Target, peroxisome biogenesis protein 5 from Chlamydomonadales (possibly a single domain): MRAWTNLGISYANLGEYDRSAAFYVRALGLNAAAEHVWGYLRTSLACSGRLELMGAVESKDLAALQTALPLE

Starting antibody Fv: VH: QVQLVQSGAEVKKPGASVKVSCKASGYTYTDYKIHWVRQAPGQGLEWMGETQMNFGYTTYNEKFKGKATMTRDTSTSTAYMELSSLRSEDTAVYYCTIEDFLLLALPYWGQGTLVTVSS VL: DIVMTQTPLSLSVTPGQPASISCRSSQSLVIEDDHIFLEWYLQKPGQSPKLLIYKGSNRESGVPDRFSGSGSGTGFTLKISRVEAEDVGVYYCFQGKSDPATFGGGTKLEIK

Folding the sequences together gives this model.
Amino acid sequence: MRAWTNLGISYANLGEYDRSAAFYVRALGLNAAAEHVWGYLRTSLACSGRLELMGAVESKDLAALQTALPLE
Amino acid sequence: QVQLVQSGAEVKKPGASVKVSCKASGYTYTDYKIHWVRQAPGQGLEWMGETQMNFGYTTYNEKFKGKATMTRDTSTSTAYMELSSLRSEDTAVYYCTIEDFLLLALPYWGQGTLVTVSS
Amino acid sequence: DIVMTQTPLSLSVTPGQPASISCRSSQSLVIEDDHIFLEWYLQKPGQSPKLLIYKGSNRESGVPDRFSGSGSGTGFTLKISRVEAEDVGVYYCFQGKSDPATFGGGTKLEIK
Repeated sequence: MRAWTNLGISYANLGEYDRSAAFYVRALGLNAAAEHVWGYLRTSLACSGRLELMGAVESKDLAALQTALPLE
Repeated sequence: QVQLVQSGAEVKKPGASVKVSCKASGYTYTDYKIHWVRQAPGQGLEWMGETQMNFGYTTYNEKFKGKATMTRDTSTSTAYMELSSLRSEDTAVYYCTIEDFLLLALPYWGQGTLVTVSS
Repeated sequence: DIVMTQTPLSLSVTPGQPASISCRSSQSLVIEDDHIFLEWYLQKPGQSPKLLIYKGSNRESGVPDRFSGSGSGTGFTLKISRVEAEDVGVYYCFQGKSDPATFGGGTKLEIK
């Protein structure tokens, strides 16, 4: 949980927002109740221009987000 | 160039509260965490928790939930830790430190604040 | 909680001799095979802790090359190839992989 969130923050600081979002989705897969990580995810998706995913973020549709934002 | 300056030493009686400040300067990244680390006399280092400075999210070590309250003021780049219902066991040096998101480590530390709790 | 066990608790070293400090974690500190969440810190007498090694083996800026970190998974080692008087202090390993983050118990290095 902690490590995935920290990796997401690190990549966001590097400007790699899609990869940042993918790490946040992995963290949420471990604990979907982590409200602050949903906030981080929203911010990175907005910065990446992935506005089509905002509905999934607001509804907390983790399965859709996992499909759209896979880790390599 | 990066500095963390903590508030001065405090002497408190049991049952009182204390608020330690930690002012960061020279750190240019927009998103970082301030961690708090405790060291009781003659003992090792103990992680207490952290505050995300941009969003204000705080994660506590369960051991210190209810004892410590961590906050921040983004306009002054200052983190705070308040310790409530002080006991003699709370006597320790309290450090703040910045987690650098590029290193994912703690390269910058404050000078420490000694809090002494005695009757 | 991830328990971090350091050995030895203390060591006394003749200047110029090597030293080795071990840290074992109760769970793997590696994510995605490449990300190691293990750090080493030195606290010299009367001072704040100072970062030596991050990500298992990377030296922080200004740390002499006689310090090296190695290991992966649950076992990690800090080595000092030639101990100097300024290396005296307590060495801590630290994990930031899982909440709560945890330090090892420390290893005191003294000059014989």

The site is a helical surface that includes target R2, A3, W4, N6, L7, S10, N13, L14, H36 and Y40. Binder residues carry the prefix HC (heavy chain) or LC (light chain), and unprefixed residues belong to the target. Numbering is sequential along each chain, not by an antibody scheme. All structures and effects on binding are computed, and none has been tested experimentally.

## Variant 1

LC H35Y replaces a CDR-L1 histidine resting on L7, and LC K97Y a CDR-L3 lysine whose backbone hydrogen-bonds to that of A3. The predicted result is a gain in affinity. LC Y35 keeps L7, reaches F23 and hydrogen-bonds to Y11 and R19, while LC Y97 adds packing against A3. HC Q52 also gains a hydrogen bond to Y40. Tyrosine's ring and hydroxyl plausibly suit this mixed surface, though neither substitution is isolated. Both enter the parent sequence, the best design so far.

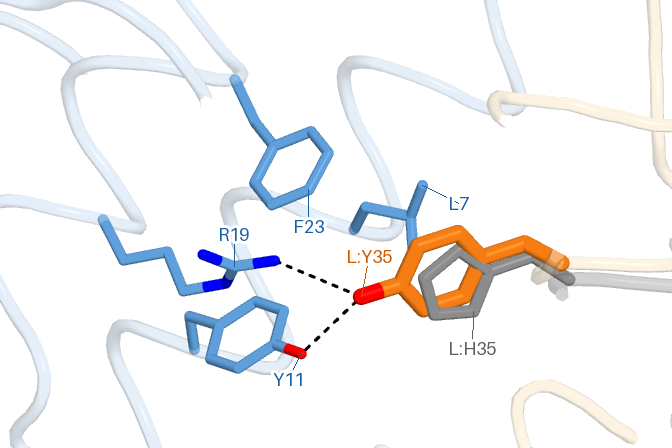
LC H35Y beside L7, Y11, R19 and F23, with the old side chain gray, the new one orange and target residues blue. Dashes in these pictures mark polar contacts in a single prediction; the discussion ignores those that don't recur across predictions.

## Variant 2

HC D31T alters a CDR-H1 aspartate grazing I9 and N13, and LC I31F an isoleucine against A3, W4 and L7. This variant is expected to bind less tightly than the parent sequence. HC T31 contacts I9 and LC F31 keeps the isoleucine's partners, but LC E32 loses its salt bridge to R26, and LC Y35 loses R19 and F23. The bulkier ring may displace CDR-L1.

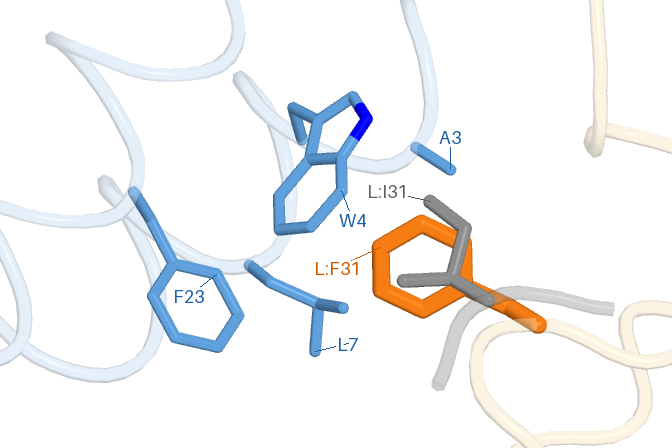
LC I31F with A3, W4, L7 and F23.

## Variant 3

LC I31V shortens the same isoleucine, and LC E32Q neutralizes a glutamate that touches W4 and pairs with R26. Modeled affinity holds steady, and the parent sequence is kept. LC V31 gives up A3, while LC Q32 trades the salt bridge for contact with L71, suggesting that this charge pair is dispensable.

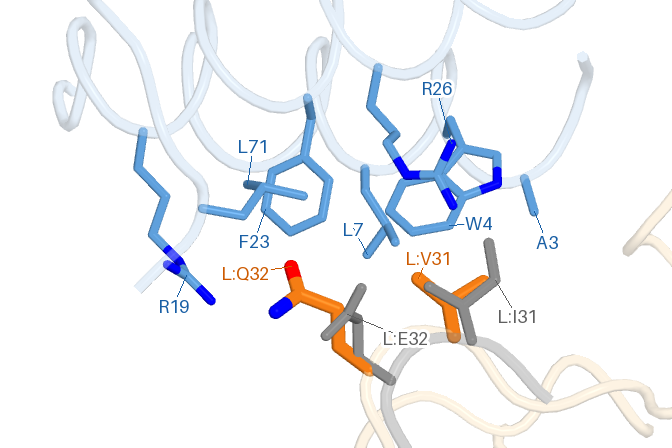
LC I31V and LC E32Q with A3, W4, L7, R26 and L71.

## Variant 4

HC F55Y adds a hydroxyl to a CDR-H2 ring lying against Y40, and LC F37R replaces a ring covering A3 and L7. As a result, much of the predicted affinity is lost. No reliable complex emerges, so contacts cannot be assigned. Placing a charge against nonpolar A3 and L7 is a plausible cause, though the heavy-chain change may contribute.

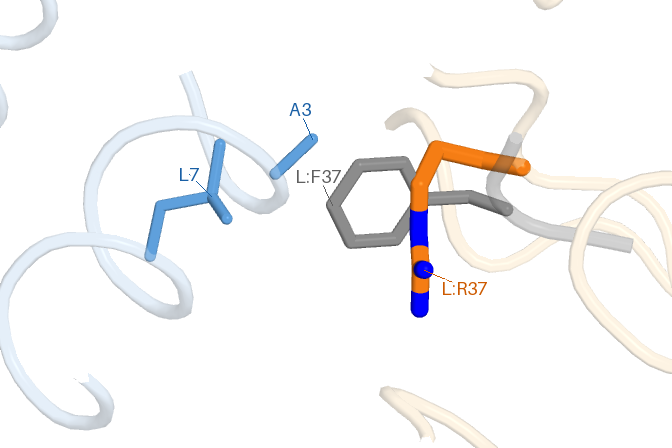
LC F37R with A3 and L7.

## Variant 5

LC Y35M removes the tyrosine spanning L7, Y11, R19 and F23, and LC Y97L the one against A3. The variant shows reduced binding in the model. LC M35 retains only L7, LC L97 keeps only the backbone bond, and LC I31 slips off A3 and L7. Lost hydrogen bonds and thinner packing, with nothing gained, probably account for the decline.

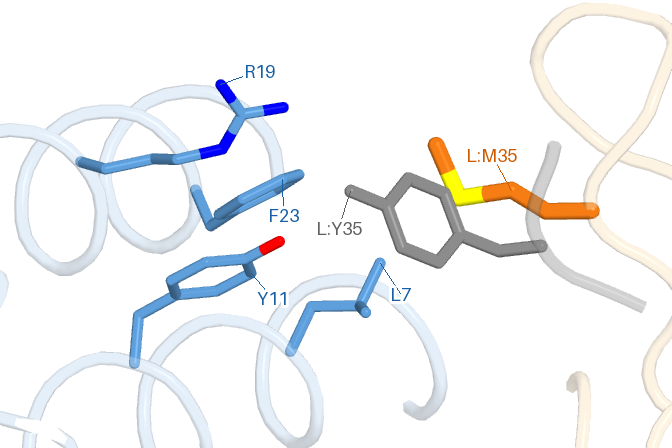
LC Y35M with L7, Y11, R19 and F23.

## Variant 6

HC Q52N shortens a CDR-H2 glutamine hydrogen-bonded to Y40, and LC I31L reshapes the side chain on A3, W4 and L7. The predicted outcome is essentially no change in affinity, and neither is retained. HC N52 only grazes I9 and Y40, and LC L31 loses L7. LC Y35 releases R19 and F23, and HC E99 its salt bridge to R2, while HC D31 gains I9. The contacts do not explain why these losses are tolerated.

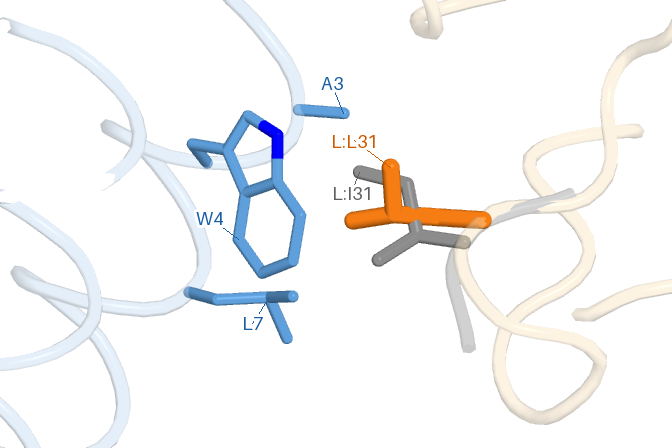
LC I31L with A3, W4 and L7.

## Variant 7

LC Y35D puts an acid in place of the tyrosine on L7, Y11, R19 and F23, and LC S98W enlarges a CDR-L3 serine at the edge of R2. The modeling points to a large loss in affinity. The binding geometry is uncertain. A carboxylate beside L7 and F23, tryptophan's bulk near R2, or both could be responsible.

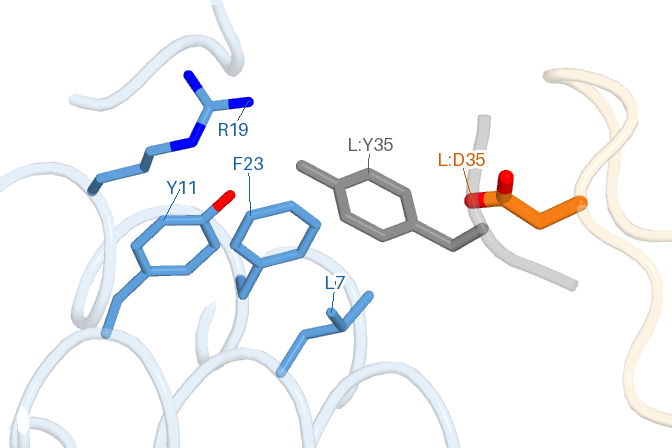
LC Y35D with L7, Y11, R19 and F23.

## Variant 8

HC F101H changes a CDR-H3 residue that covers S10, N13 and L14 and bonds to S10 through its backbone. LC F37Y adds a hydroxyl to the ring on A3 and L7. This variant is expected to bind far less tightly than the parent sequence. It cannot be placed reliably on the target. Both rings become more polar, which may make them costlier to bury.

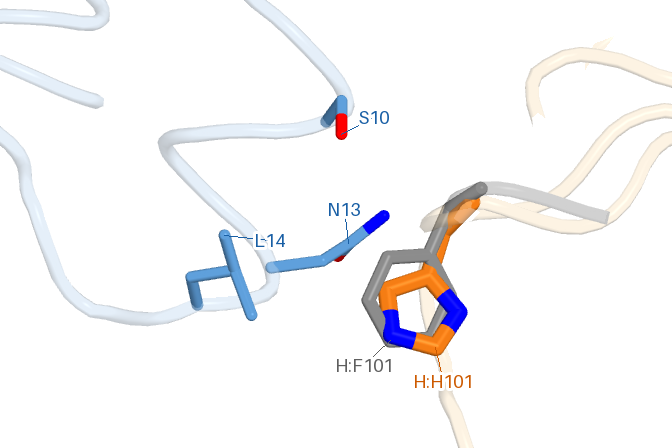
HC F101H with S10, N13 and L14.

## Variant 9

HC L102Y replaces the CDR-H3 leucine on L14, and LC I31L the isoleucine on A3, W4 and L7. With these substitutions, computed affinity falls. HC Y102 leaves L14 and merely brushes S10, LC L31 loses L7, and LC Y35 loses F23. Because variant 6 tolerates LC I31L, the lost hydrophobic contact with L14 is the likelier cause.

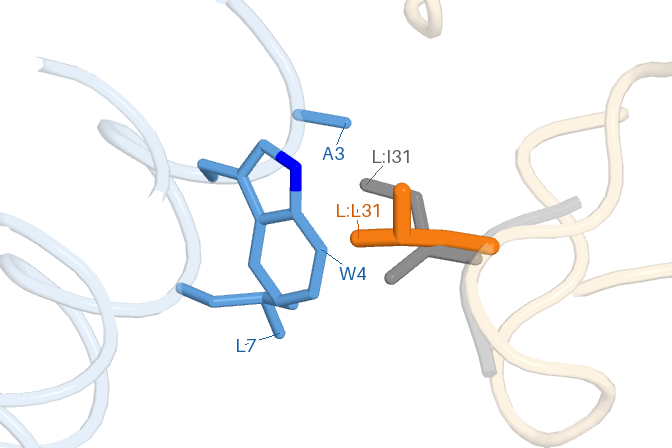
LC I31L with A3, W4 and L7.

## Variant 10

HC K33L replaces a CDR-H1 lysine that hydrogen-bonds to N6 close to the like-charged R2. HC E99D shortens a CDR-H3 glutamate bonded to both. Predicted affinity is lost as a result. HC D99 keeps the R2 salt bridge, but neither new residue bonds to N6, and LC Y35 loses R19. The smaller side chains seem to surrender contacts without supplying replacements.

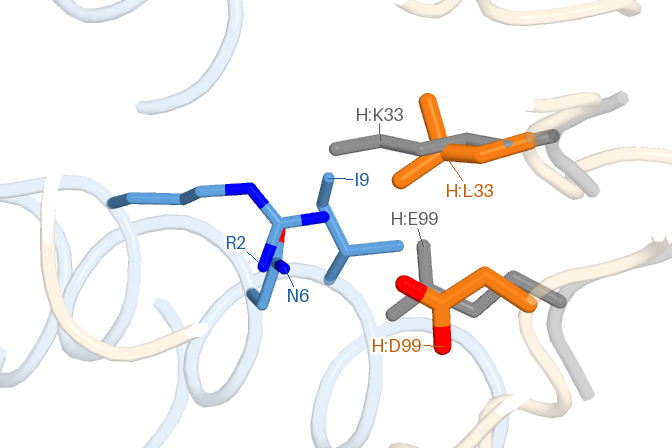
HC K33L and HC E99D with R2, N6 and I9.

## Variant 11

HC D31H changes the aspartate skirting I9 and N13, and LC Y35L the tyrosine on L7, Y11, R19 and F23. Modeled binding is about unchanged, so the parent sequence stands. LC L35 holds only L7 and HC Q52 loses its Y40 bond, but HC H31 settles against I9, A12 and N13, with a backbone bond to N13. HC F55 adds T43, and HC F101 adds N6. These gains may offset the losses.

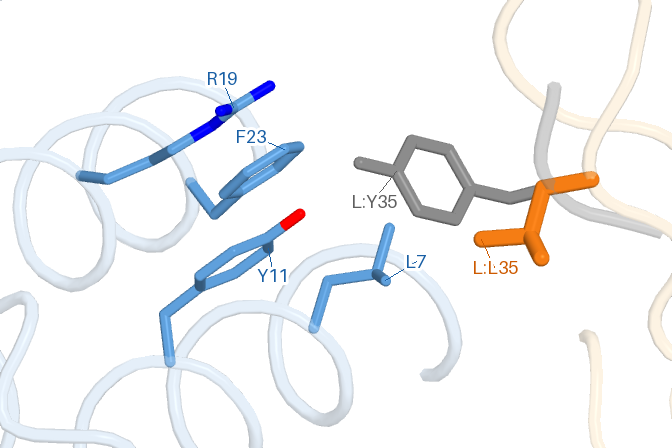
LC Y35L with L7, Y11, R19 and F23.

## Variant 12

HC H35Y, in CDR-H1, and LC S98Q both enlarge residues that scarcely reach R2. The prediction is no real change in affinity, and neither is carried forward. LC Q98 stays peripheral. HC Y35 hydrogen-bonds to R2 while HC E99 loses its salt bridge there, apparently an even exchange.

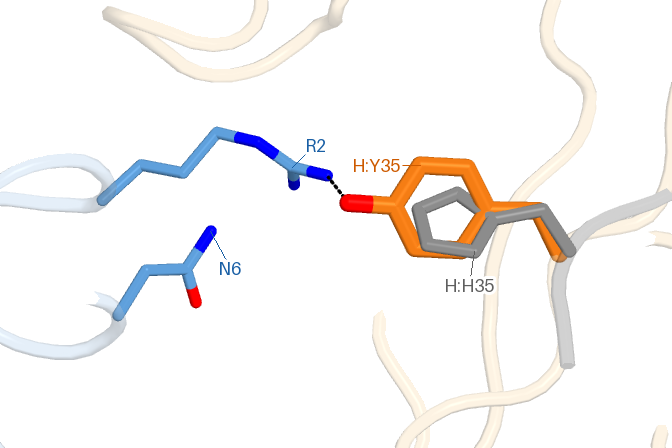
HC H35Y with R2 and N6.

## Variant 13

LC G96P replaces a CDR-L3 glycine whose backbone bonds to R2, and LC Y97M the adjacent tyrosine on A3. The likely effect, as modeled, is a loss in affinity. LC P96 lacks the R2 bond, and LC M97 keeps only its backbone link to A3. HC E99 loses its salt bridge, and LC I31 loses A3 and L7. Proline may distort the loop, although removing the tyrosine could also matter.

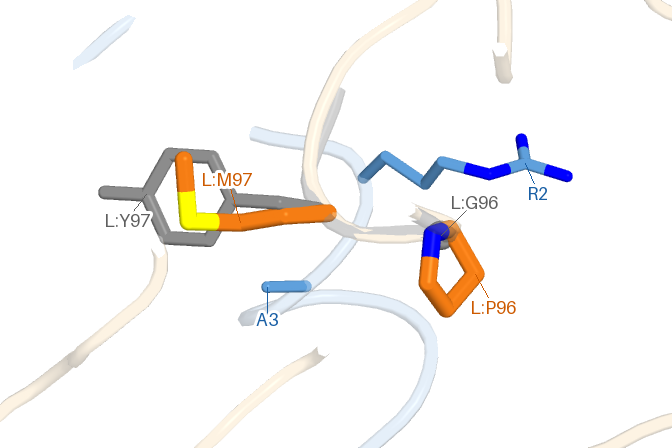
LC G96P and LC Y97M with R2 and A3.

## Variant 14

LC Y35V replaces the tyrosine on L7, Y11, R19 and F23, and LC D99E lengthens a CDR-L3 aspartate paired with R2. Binding is expected to be weaker than for the parent sequence. LC V35 touches only L7, and LC E99 meets R2 without a salt bridge. That pairing may depend on side-chain length, but either substitution could explain the decline.

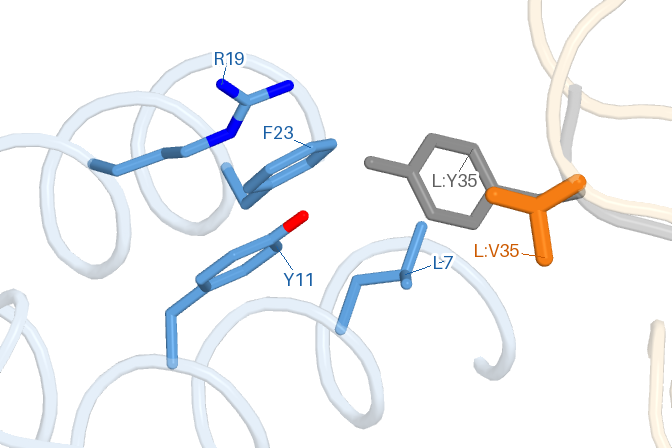
LC Y35V with L7, Y11, R19 and F23.

## Variant 15

LC I31L alters the isoleucine on A3, W4 and L7, and LC G96Y the glycine bonded to R2. Computed affinity falls sharply. The model yields no dependable arrangement of the complex. Since LC I31L is compatible with milder outcomes in variants 6 and 9, crowding by tyrosine near R2 is the stronger suspect.

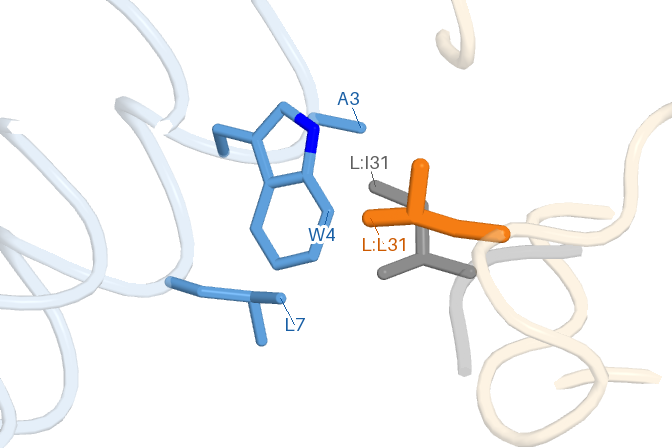
LC I31L with A3, W4 and L7.

## Variant 16

HC D31N neutralizes the aspartate near I9 and N13, and LC E32K reverses the charge of the glutamate that touches W4 and pairs with R26. Predicted affinity is gained as a result. HC N31 lies against I9 and N13, bonding to N13 through both backbone and side chain. LC K32 keeps W4 without the salt bridge, HC F101 gains N6, and HC L104 loses L7. The closer fit at N13 may drive the gain, though it is not isolated. Both substitutions join the parent sequence.

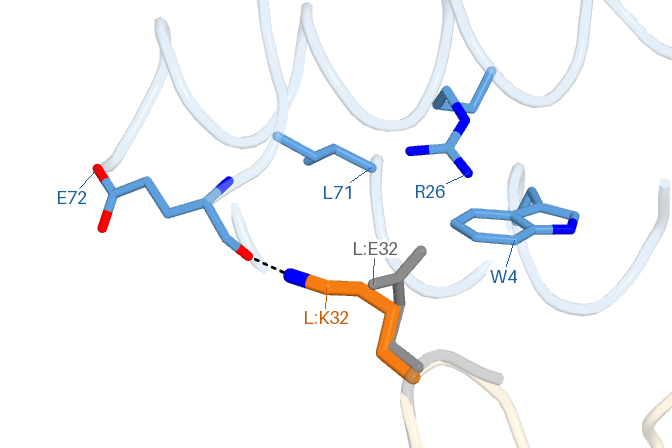
LC E32K with W4, R26, L71 and E72.

## Variant 17

HC K33Y and HC E99Y replace the charged residues that hydrogen-bond to N6, the lysine lying near R2 and the glutamate pairing with it. The variant shows improved binding in the model. HC Y33 hydrogen-bonds to Y40, HC Y99 rests on N6, and HC Y57 takes over Y40 packing from HC F55, although HC N31 loses its bonds to N13. Aromatic packing and removal of a positive charge near R2 may outweigh the lost polar contacts. Both substitutions are carried forward.

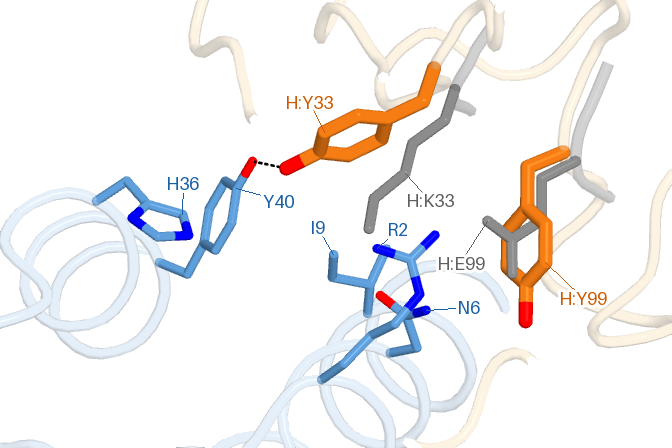
HC K33Y and HC E99Y with R2, N6, I9, H36 and Y40.

## Variant 18

HC Q52L replaces a glutamine now only grazing Y40, and LC Y97D the tyrosine on A3. The predicted outcome is a large loss of affinity. HC L52 contacts Y40, and LC D97 keeps A3 and bonds to N6. However, HC Y33 shifts from Y40 to N6, HC Y57 leaves Y40, and LC I31 leaves L7. These exchanges hardly explain so large a drop, and burying the aspartate's charge may add a cost.

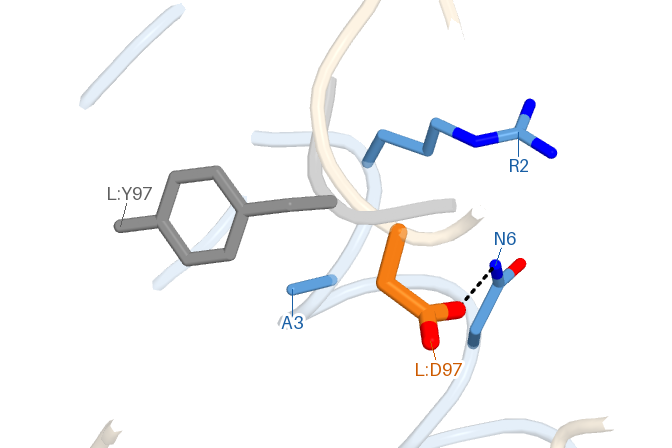
LC Y97D with R2, A3 and N6.

## Final design and site preferences

The best design is variant 17, which carries HC D31N, HC K33Y, HC E99Y, LC E32K, LC H35Y and LC K97Y. Its interface is modeled with confidence, and it is predicted to bind far better than the starting Fv.

Final sequence: VH: QVQLVQSGAEVKKPGASVKVSCKASGYTYTNYYIHWVRQAPGQGLEWMGETQMNFGYTTYNEKFKGKATMTRDTSTSTAYMELSSLRSEDTAVYYCTIYDFLLLALPYWGQGTLVTVSS VL: DIVMTQTPLSLSVTPGQPASISCRSSQSLVIKDDYIFLEWYLQKPGQSPKLLIYKGSNRESGVPDRFSGSGSGTGFTLKISRVEAEDVGVYYCFQGYSDPATFGGGTKLEIK

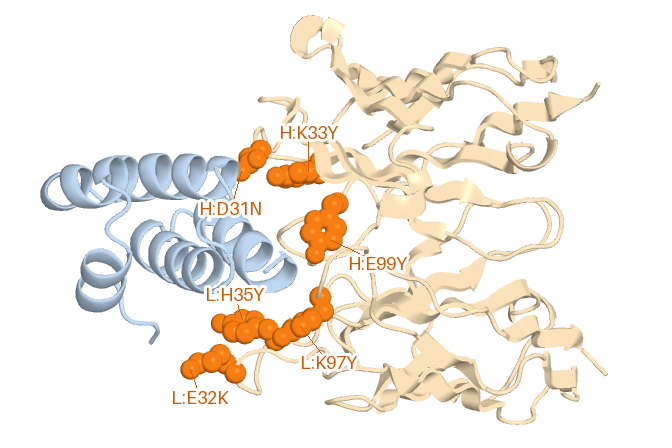
The final complex, with the target pale blue, the binder pale orange and side chains that differ from the start as orange spheres.

The predictions favor nonpolar cover for A3, W4 and L7, supplied by a medium aliphatic residue at LC 31 and phenylalanine at LC 37. They favor tyrosine at LC 97, against A3, and at LC 35, where it combines packing on L7 and F23 with hydrogen bonds to Y11 and R19. R2 is held by the acids HC E50 and LC D99 and by the backbone of LC G96.

Along the rest of the site, the preferred heavy chain is largely aromatic: HC Y33 and HC Y57 at Y40, HC Y99 at N6, HC F101 across N6, I9 and S10, and HC Y29 at N13. HC L102 and HC L104 add packing on L14 and N6, respectively. Salt bridges from LC 32 and HC 99 appear dispensable.

Because substitutions come in pairs, each warning is an inference. The predictions argue against charge at LC 35 or LC 37, an acid at LC 97, proline or bulk at LC 96, and a longer acid at LC 99. They also disfavor aromatic rings at LC 31 and HC 102, smaller side chains at HC 33 and HC 99 together, and more polar rings at HC 101 and LC 37.